Reading a minibinder interface on glycine cleavage H-protein

A tyrosine sits on a strand of the glycine cleavage H-protein from Aerococcaceae, in a surface of strands and loops that a 76-residue helical minibinder is modelled to cover. Nobody has measured binding here: every structure and outcome is a computed prediction.

Target sequence: MKKGLSTMKRYGNQLWVQVVGPDRYRIGMTDQLQCDAGDISYANIAPLGALDVDDTLVNLEASKAAIEVASPLKGQVVARNEAAETNPGLLDSKNPSDHWLIELSQVDTQAFEALAEEE

Starting binder sequence: SERLRRAVRRLEAEVVGLMAELHATRVEIEALEGDGGARRRVEELKARLGRLYARASAVFTEHADTRRRLKAVEAQ

A model of the two together, with the target as the first chain:
Amino acid sequence: MKKGLSTMKRYGNQLWVQVVGPDRYRIGMTDQLQCDAGDISYANIAPLGALDVDDTLVNLEASKAAIEVASPLKGQVVARNEAAETNPGLLDSKNPSDHWLIELSQVDTQAFEALAEEE
Amino acid sequence: SERLRRAVRRLEAEVVGLMAELHATRVEIEALEGDGGARRRVEELKARLGRLYARASAVFTEHADTRRRLKAVEAQ
Repeated sequence: MKKGLSTMKRYGNQLWVQVVGPDRYRIGMTDQLQCDAGDISYANIAPLGALDVDDTLVNLEASKAAIEVASPLKGQVVARNEAAETNPGLLDSKNPSDHWLIELSQVDTQAFEALAEEE
Repeated sequence: SERLRRAVRRLEAEVVGLMAELHATRVEIEALEGDGGARRRVEELKARLGRLYARASAVFTEHADTRRRLKAVEAQ
């Protein structure tokens, strides 16, 4: 049974970050970000490749505001939730399998461990 | 790398401007949809919104690519 640190989420810039495999970090929408945004009508997610801290991770157009969310981590974008770009309502879901945004590799473990342990 | 820095700044400004236009267009649509006399204007704004979405996506990708090129050059 492999529970504990590998299932623990950390938080930055209103995003959750979770280790999902060796050198693989999934990043998605927190409840607070969903609440602040309202219903999401457009999302443009960072393209594959290099992403630095404070680079734009996603641009959102939503019922309460247009929101630019910066990346809390440096790494390589190796997966994107492309379904959410064609169906932005997935980002309103409370299911992490729907509202994830990207997965990063080549992340500095110390940078991940410096992220907040609670939302 | 001065040329790349200038391009990054231009693209950043364009992304900011496009997101502002998207928001303003959506707000105008919402203000007019309760007015039946504005139906043609609402249709025009929705078509514009679609074009703004497509342009914003393209500019966002170009910005990310250009920023990556700049960082690679500066690391040499």

Each round makes one substitution in the binder and compares it with the reference, the best design so far. At first, that is the starting binder.

Round 1 substitutes A to V at position 56, in helix 2, where alanine grazes the target's Y42 and N44. Is the variant predicted to bind less or more avidly than the reference?

Result: Less avidly. The variant cannot be placed on the target with confidence, so crowding by the branched valine is only a guess. A56 stays.

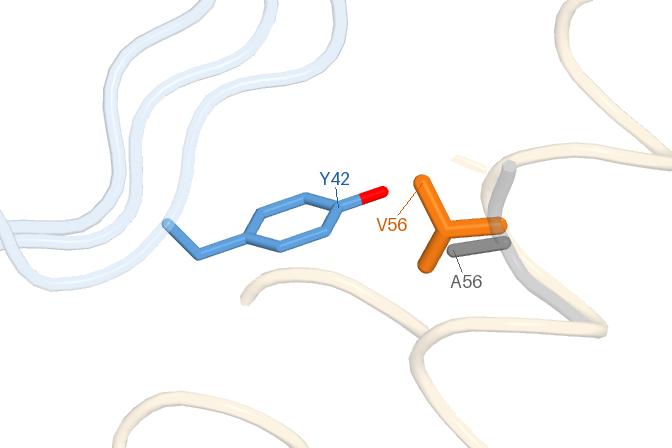
A to V at position 56 near target Y42, with the old side chain gray, the new one orange and target residues blue. Only one of the repeated predictions is pictured each time, with dashes for its possible hydrogen bonds; the text goes by what most predictions agree on, which may be fewer bonds.

Round 2 substitutes E to K at position 12, in helix 1, where glutamate has no lasting contact with the target. True or false: would this boost predicted affinity?

Result: True, predicted affinity rises greatly, and K12 joins the reference. The lysine forms a salt bridge with the target's E68, so reversing the charge probably turns repulsion into attraction. Elsewhere, binder M19 gains target L60, while binder R26 gains target S41 and loses a hydrogen bond to the A62 backbone.

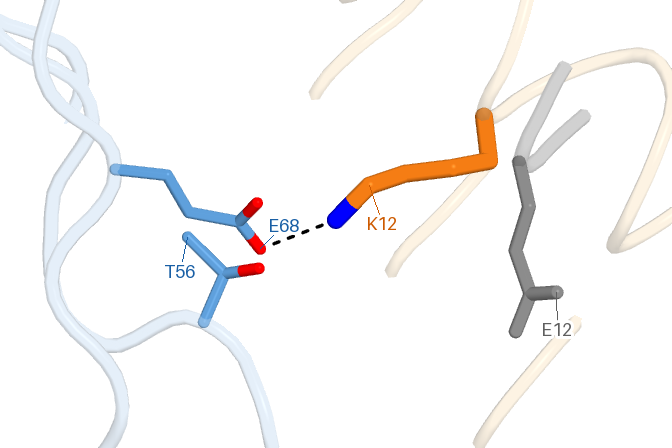
E to K at position 12, with target T56 and E68.

Round 3 substitutes K to R at position 12, replacing the lysine paired with target E68. Is predicted binding lost?

Result: Yes, it declines, and K12 stays. Arginine still pairs with E68, but binder S57 loses hydrogen bonds to target Y42 and N44. The larger charged group may seat the helices a little differently.

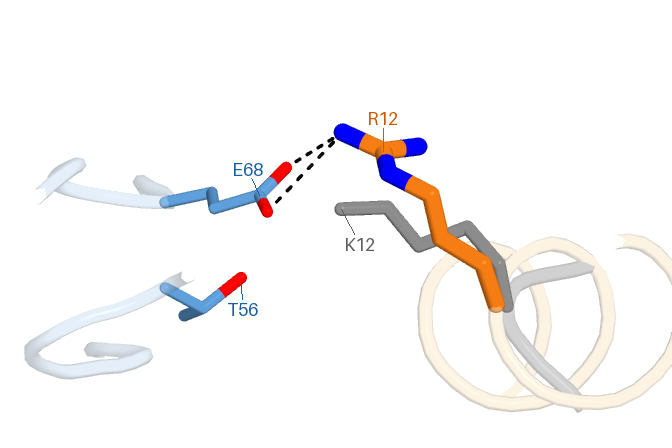
K to R at position 12, with target T56 and E68.

Round 4 substitutes M to L at position 19, in helix 1, where methionine lies against the target's Y42, N59, L60 and E61. Keep or toss?

Result: Toss; modelled binding worsens. Leucine retains only N59, and binder Y53, A56 and F60 also lose contacts. A shorter, branched side chain probably cannot stretch across the strands as methionine does.

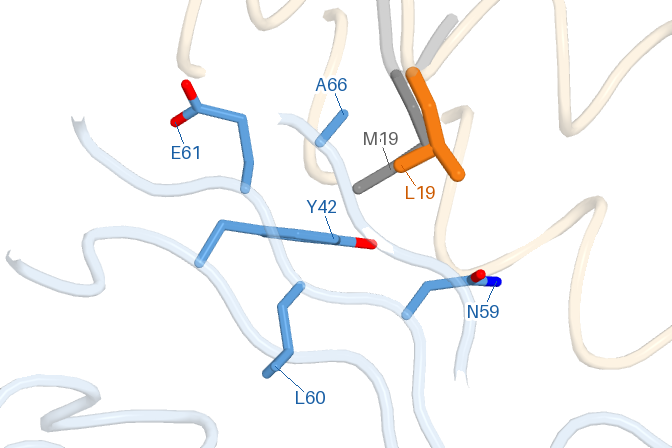
M to L at position 19, with target Y42, N59, L60 and E61.

Round 5 substitutes R to K at position 68, in helix 2. The arginine hydrogen-bonds to the backbone of a target loop at P47, L48 and A50, and rests against P47 and G49. Should we expect the variant to bind less or more avidly?

Result: Less avidly, by prediction, so R68 stays. Lysine keeps only the bond to L48, perhaps because its amine cannot span the backbone carbonyls that arginine's broad guanidinium group reaches.

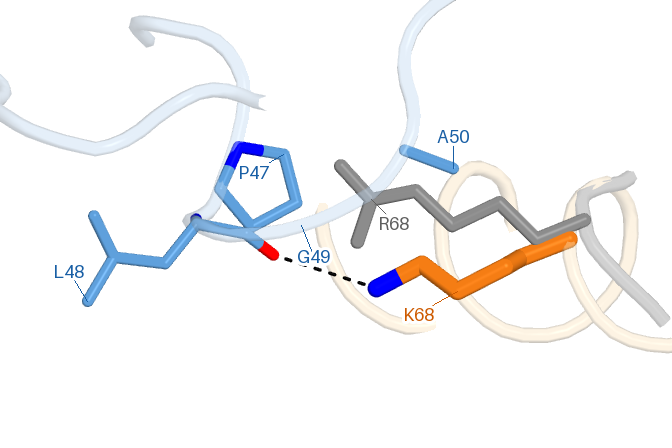
R to K at position 68, beside target P47 through A50.

Round 6 substitutes F to M at position 60, in helix 2, where the ring covers the target's N44, I45, A46, T56 and N59. True or false: does computed affinity rise?

Result: False; it falls, and F60 stays. Methionine touches target Y42, N44 and N59 but leaves the rest of the patch, and binder Y53, A56 and S57 lose contacts. A flat, rigid ring seems to fit here better than a flexible chain.

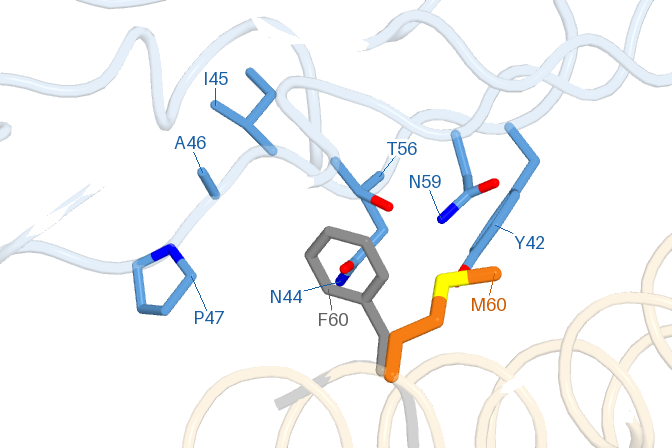
F to M at position 60, with target Y42, N44 through P47, T56 and N59.

Round 7 substitutes R to H at position 68, replacing the arginine bonded to the target's loop backbone. Does predicted binding suffer?

Result: Yes, it declines steeply, and R68 stays. Histidine only brushes target A50, probably being too short to reproduce the hydrogen bonds. Binder F60 trades target N59 for P47, and binder A56 loses target Y42.

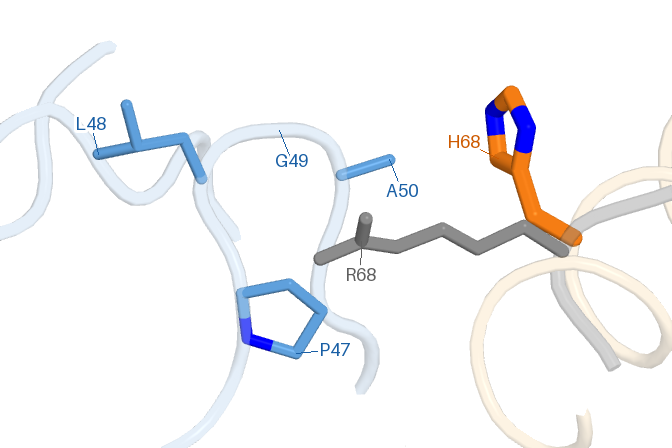
R to H at position 68, beside target P47 through A50.

Round 8 substitutes R to A at position 68, leaving a methyl group in place of the arginine that meets that loop. Keep or toss, as far as binding goes?

Result: Toss; predicted binding worsens. Alanine makes no stable contact, presumably for lack of reach, and binder S57 loses a hydrogen bond to target Y42.

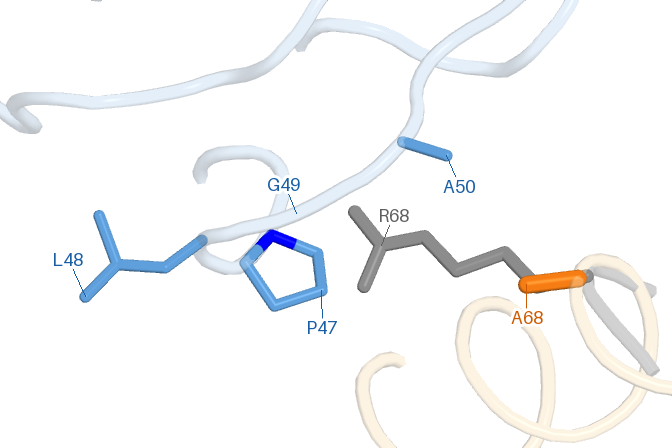
R to A at position 68, beside target P47 through A50.

Round 9 substitutes R to I at position 68, putting a branched hydrocarbon where arginine bonds to target P47, L48 and A50. Does the modelled variant bind less or more avidly?

Result: About equally avidly in the prediction, and the reference keeps R68. Isoleucine merely skims those residues, so the contacts do not explain the tie. Evidently, losing the hydrogen bonds cannot be the whole reason other replacements here fare worse.

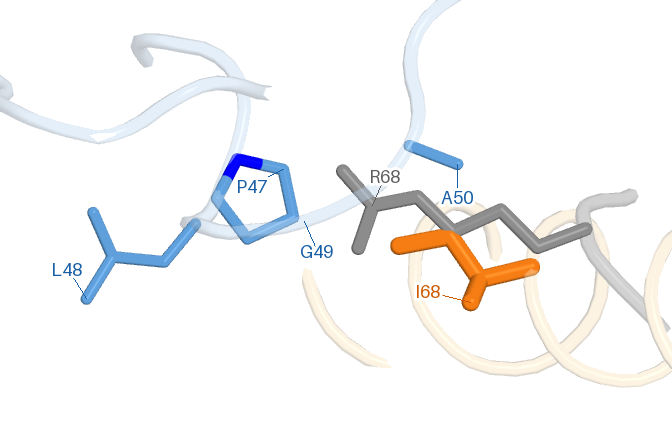
R to I at position 68, beside target P47 through A50.

Round 10 substitutes A to Q at position 56, where the reference's alanine sits against target Y42. True or false: is affinity expected to improve?

Result: False; expected affinity drops sharply, and A56 stays. Glutamine makes only glancing contact with target Y42, N44 and N59. Binder M19 and S57 lose contacts with Y42, and binder R26 stops leaning on target S41, suggesting that the added bulk disturbs the surrounding fit.

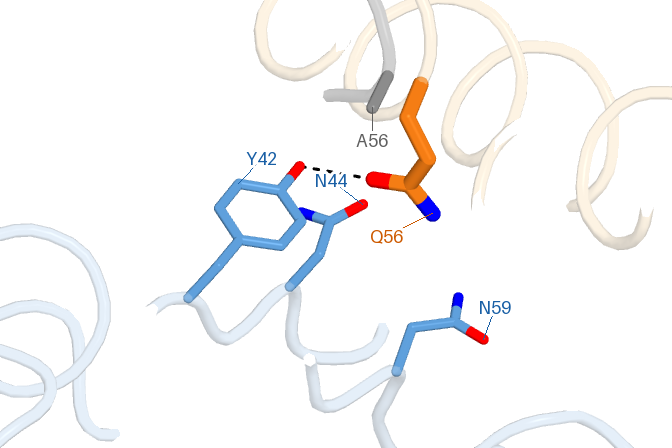
A to Q at position 56, with target Y42, N44 and N59.

Round 11 substitutes F to E at position 60, replacing the ring over target N44, I45, A46, T56 and N59. Is modelled binding lost?

Result: Yes, it declines greatly, and F60 stays. No reliable bound arrangement emerges, so there are no contacts to read. Burying a carboxylate on this uncharged patch of an acidic target is probably costly.

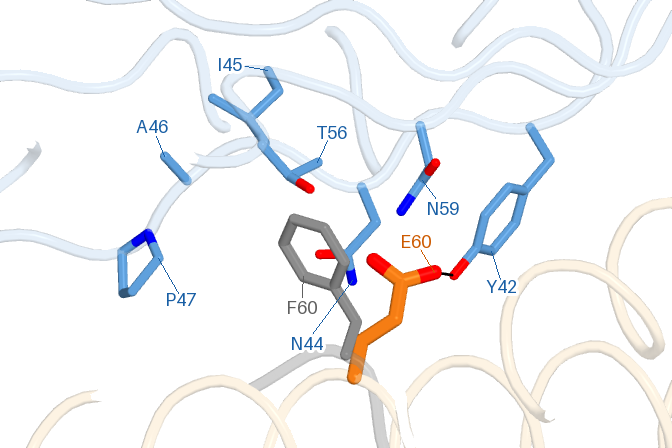
F to E at position 60, with target N44 through P47, T56 and N59.

Round 12 substitutes Y to R at position 53, in helix 2. The binder's tyrosine leans on target Y42 and hydrogen-bonds to it through its own backbone. Keep or toss?

Result: Keep; predicted binding improves, and R53 enters the reference. Arginine preserves those contacts, while binder R26 regains its bond to the target's A62 backbone. The local contacts do not explain the gain, though a positive charge may suit the acidic surface nearby.

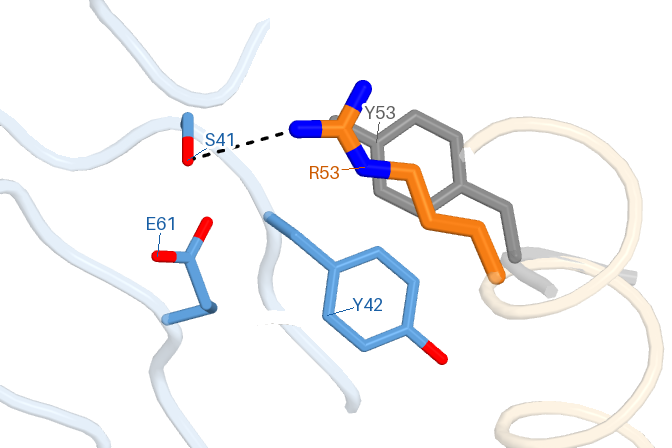
Y to R at position 53, with target S41, Y42 and E61.

Round 13 substitutes M to W at position 19, where methionine spans target Y42, N59, L60 and E61. Would you predict that the variant binds less or more avidly?

Result: Less avidly, as computed, so M19 stays. Tryptophan keeps those partners and adds A43 and N44. However, binder L22 loses target Y42, and binder H23 loses hydrogen bonds to target E61 and A62. The large ring appears to gain contact at its neighbours' expense.

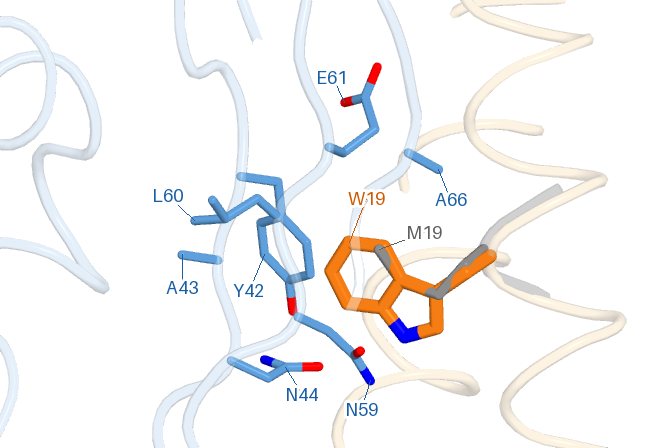
M to W at position 19, with target Y42 through N44 and N59 through E61.

Round 14 substitutes F to K at position 60, exchanging the ring on the target patch around N44 and T56 for a positive side chain. True or false: does this raise predicted affinity?

Result: False; it falls a long way, and F60 stays. Lysine only grazes target T56, N59 and E68, and the binder shifts, its M19 leaving target Y42, L60 and E61 for A66 and I67. Neither charge seems able to replace the ring's nonpolar packing.

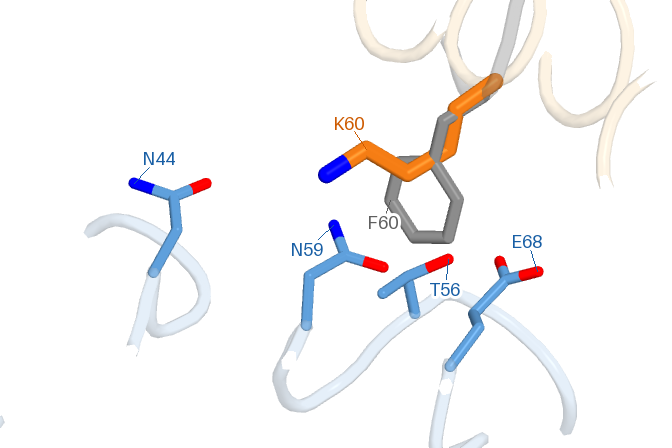
F to K at position 60, with the old binder laid onto the new pose near target N44, T56, N59 and E68.

Round 15 substitutes A to V at position 64, in helix 2, where alanine touches target P47. Is computed binding lost?

Result: No, it strengthens, and V64 joins the reference. Valine still meets P47, and binder F60 now does too. Fuller nonpolar cover of the proline ring may outweigh the contacts that binder R53 and A56 lose with target Y42, and binder S57 with target N44.

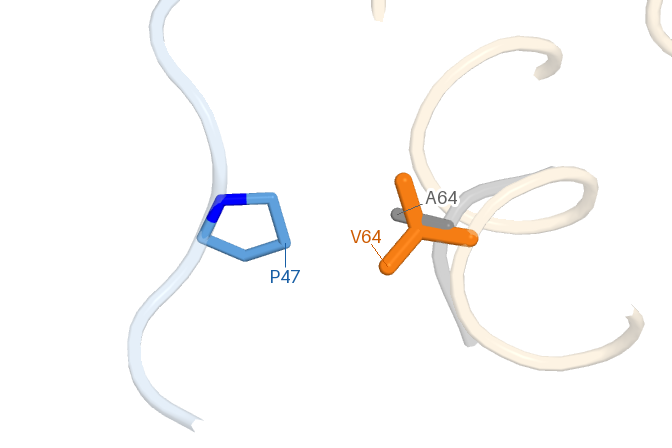
A to V at position 64, with target P47.

Round 16 substitutes S to N at position 57, in helix 2, where serine hydrogen-bonds to target Y42 through both side chain and backbone. Keep or toss?

Result: Either; predicted binding is about the same, and the reference retains S57. Asparagine bonds to target Y42 and N44 but lacks the backbone bond, plausibly an even trade between small polar residues.

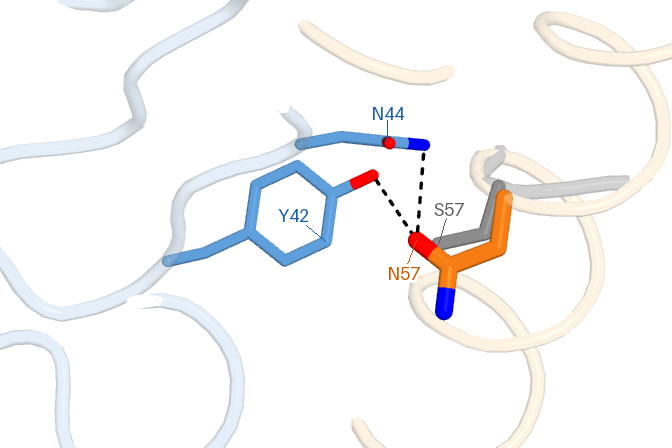
S to N at position 57, with target Y42 and N44.

Round 17 substitutes A to R at position 56, where alanine now just brushes target Y42 and N44. Is the variant expected to bind less or more avidly?

Result: Far less avidly in the prediction, so A56 stays. Arginine reaches target Y42 and forms a salt bridge with E61, which binder R53 also pairs with. Yet binder M19 loses Y42 and E61, and binder L22 loses Y42. The long side chain seems to displace packing worth more than the new salt bridges.

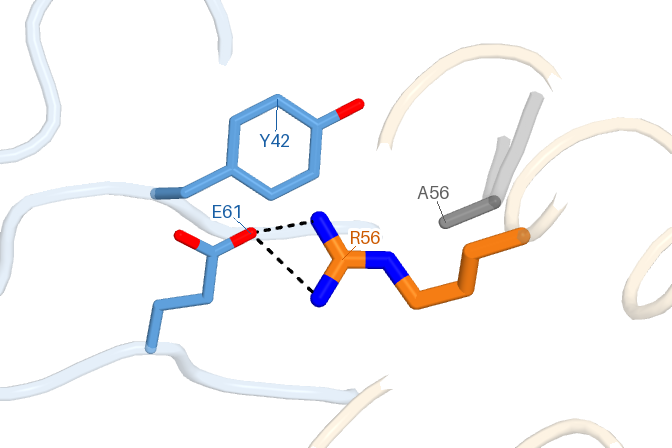
A to R at position 56, with target Y42 and E61.

Round 18 substitutes R to G at position 67, in helix 2, where arginine lies against target D55 in a salt bridge. True or false: does modelled affinity go up?

Result: False; it stays about level, and R67 remains. Glycine has no persistent target contact. The bridge may be dispensable because binder K71 also pairs with D55.

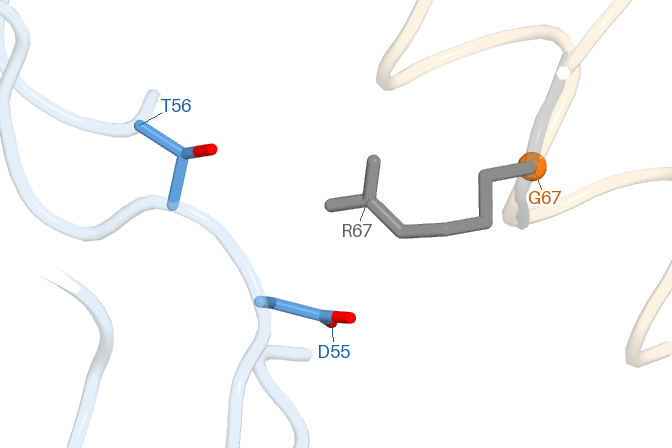
R to G at position 67, with target D55 and T56.

Round 19 substitutes R to F at position 53, where arginine now hydrogen-bonds to the target's S41 backbone and rests on Y42. Is predicted binding lost?

Result: Yes, it declines sharply, and R53 stays. Phenylalanine keeps Y42 but cannot make the bond to S41. Since tyrosine also trails arginine, a charged hydrogen-bond donor seems to suit this position better than an aromatic ring.

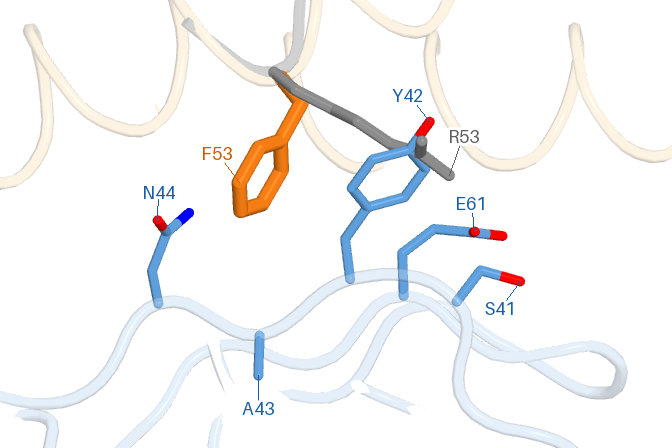
R to F at position 53, with target S41 through N44 and E61.

The best design overall carries E to K at position 12, Y to R at position 53 and A to V at position 64. It is predicted to bind far better than the start, with a confidently modelled interface.

Final binder sequence: SERLRRAVRRLKAEVVGLMAELHATRVEIEALEGDGGARRRVEELKARLGRLRARASAVFTEHVDTRRRLKAVEAQ

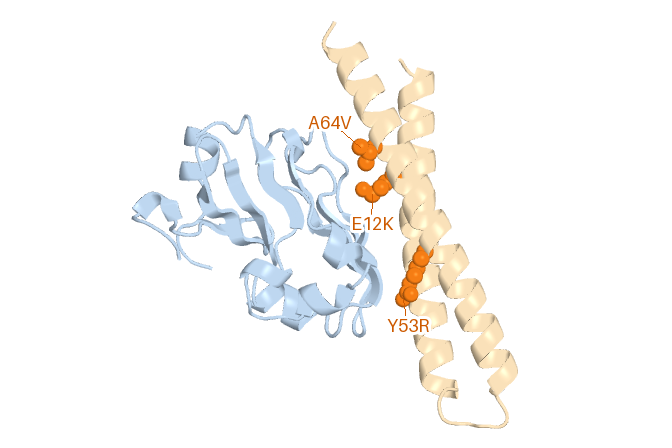
The final complex, with the target pale blue, the binder pale orange and the side chains that differ from the start as orange spheres.

What, then, does this target want? At the centre, the predictions favor well-fitted nonpolar side chains: flexible M19 across target Y42 and N59 through E61, aromatic F60 over target N44, A46, P47 and T56, and compact V64 on target P47. Around them, they favor positive charge, with K12 facing target E68 and R53 beside target S41 and Y42.

The binder's R68 holds the target loop from P47 to A50, and of the replacements tried only isoleucine matches it. Position 57 accepts serine or asparagine, and position 67 can spare its salt bridge. Binder L22, H23, R26 and K71 also line the modelled interface, but no round tests them.

The predictions argue against glutamate or arginine at position 12, leucine or tryptophan at 19, an aromatic ring at 53, enlarging the alanine at 56, and giving up the ring at 60, above all for a charge. They favor side chains that leave their neighbours' packing intact over those that simply touch more of the target.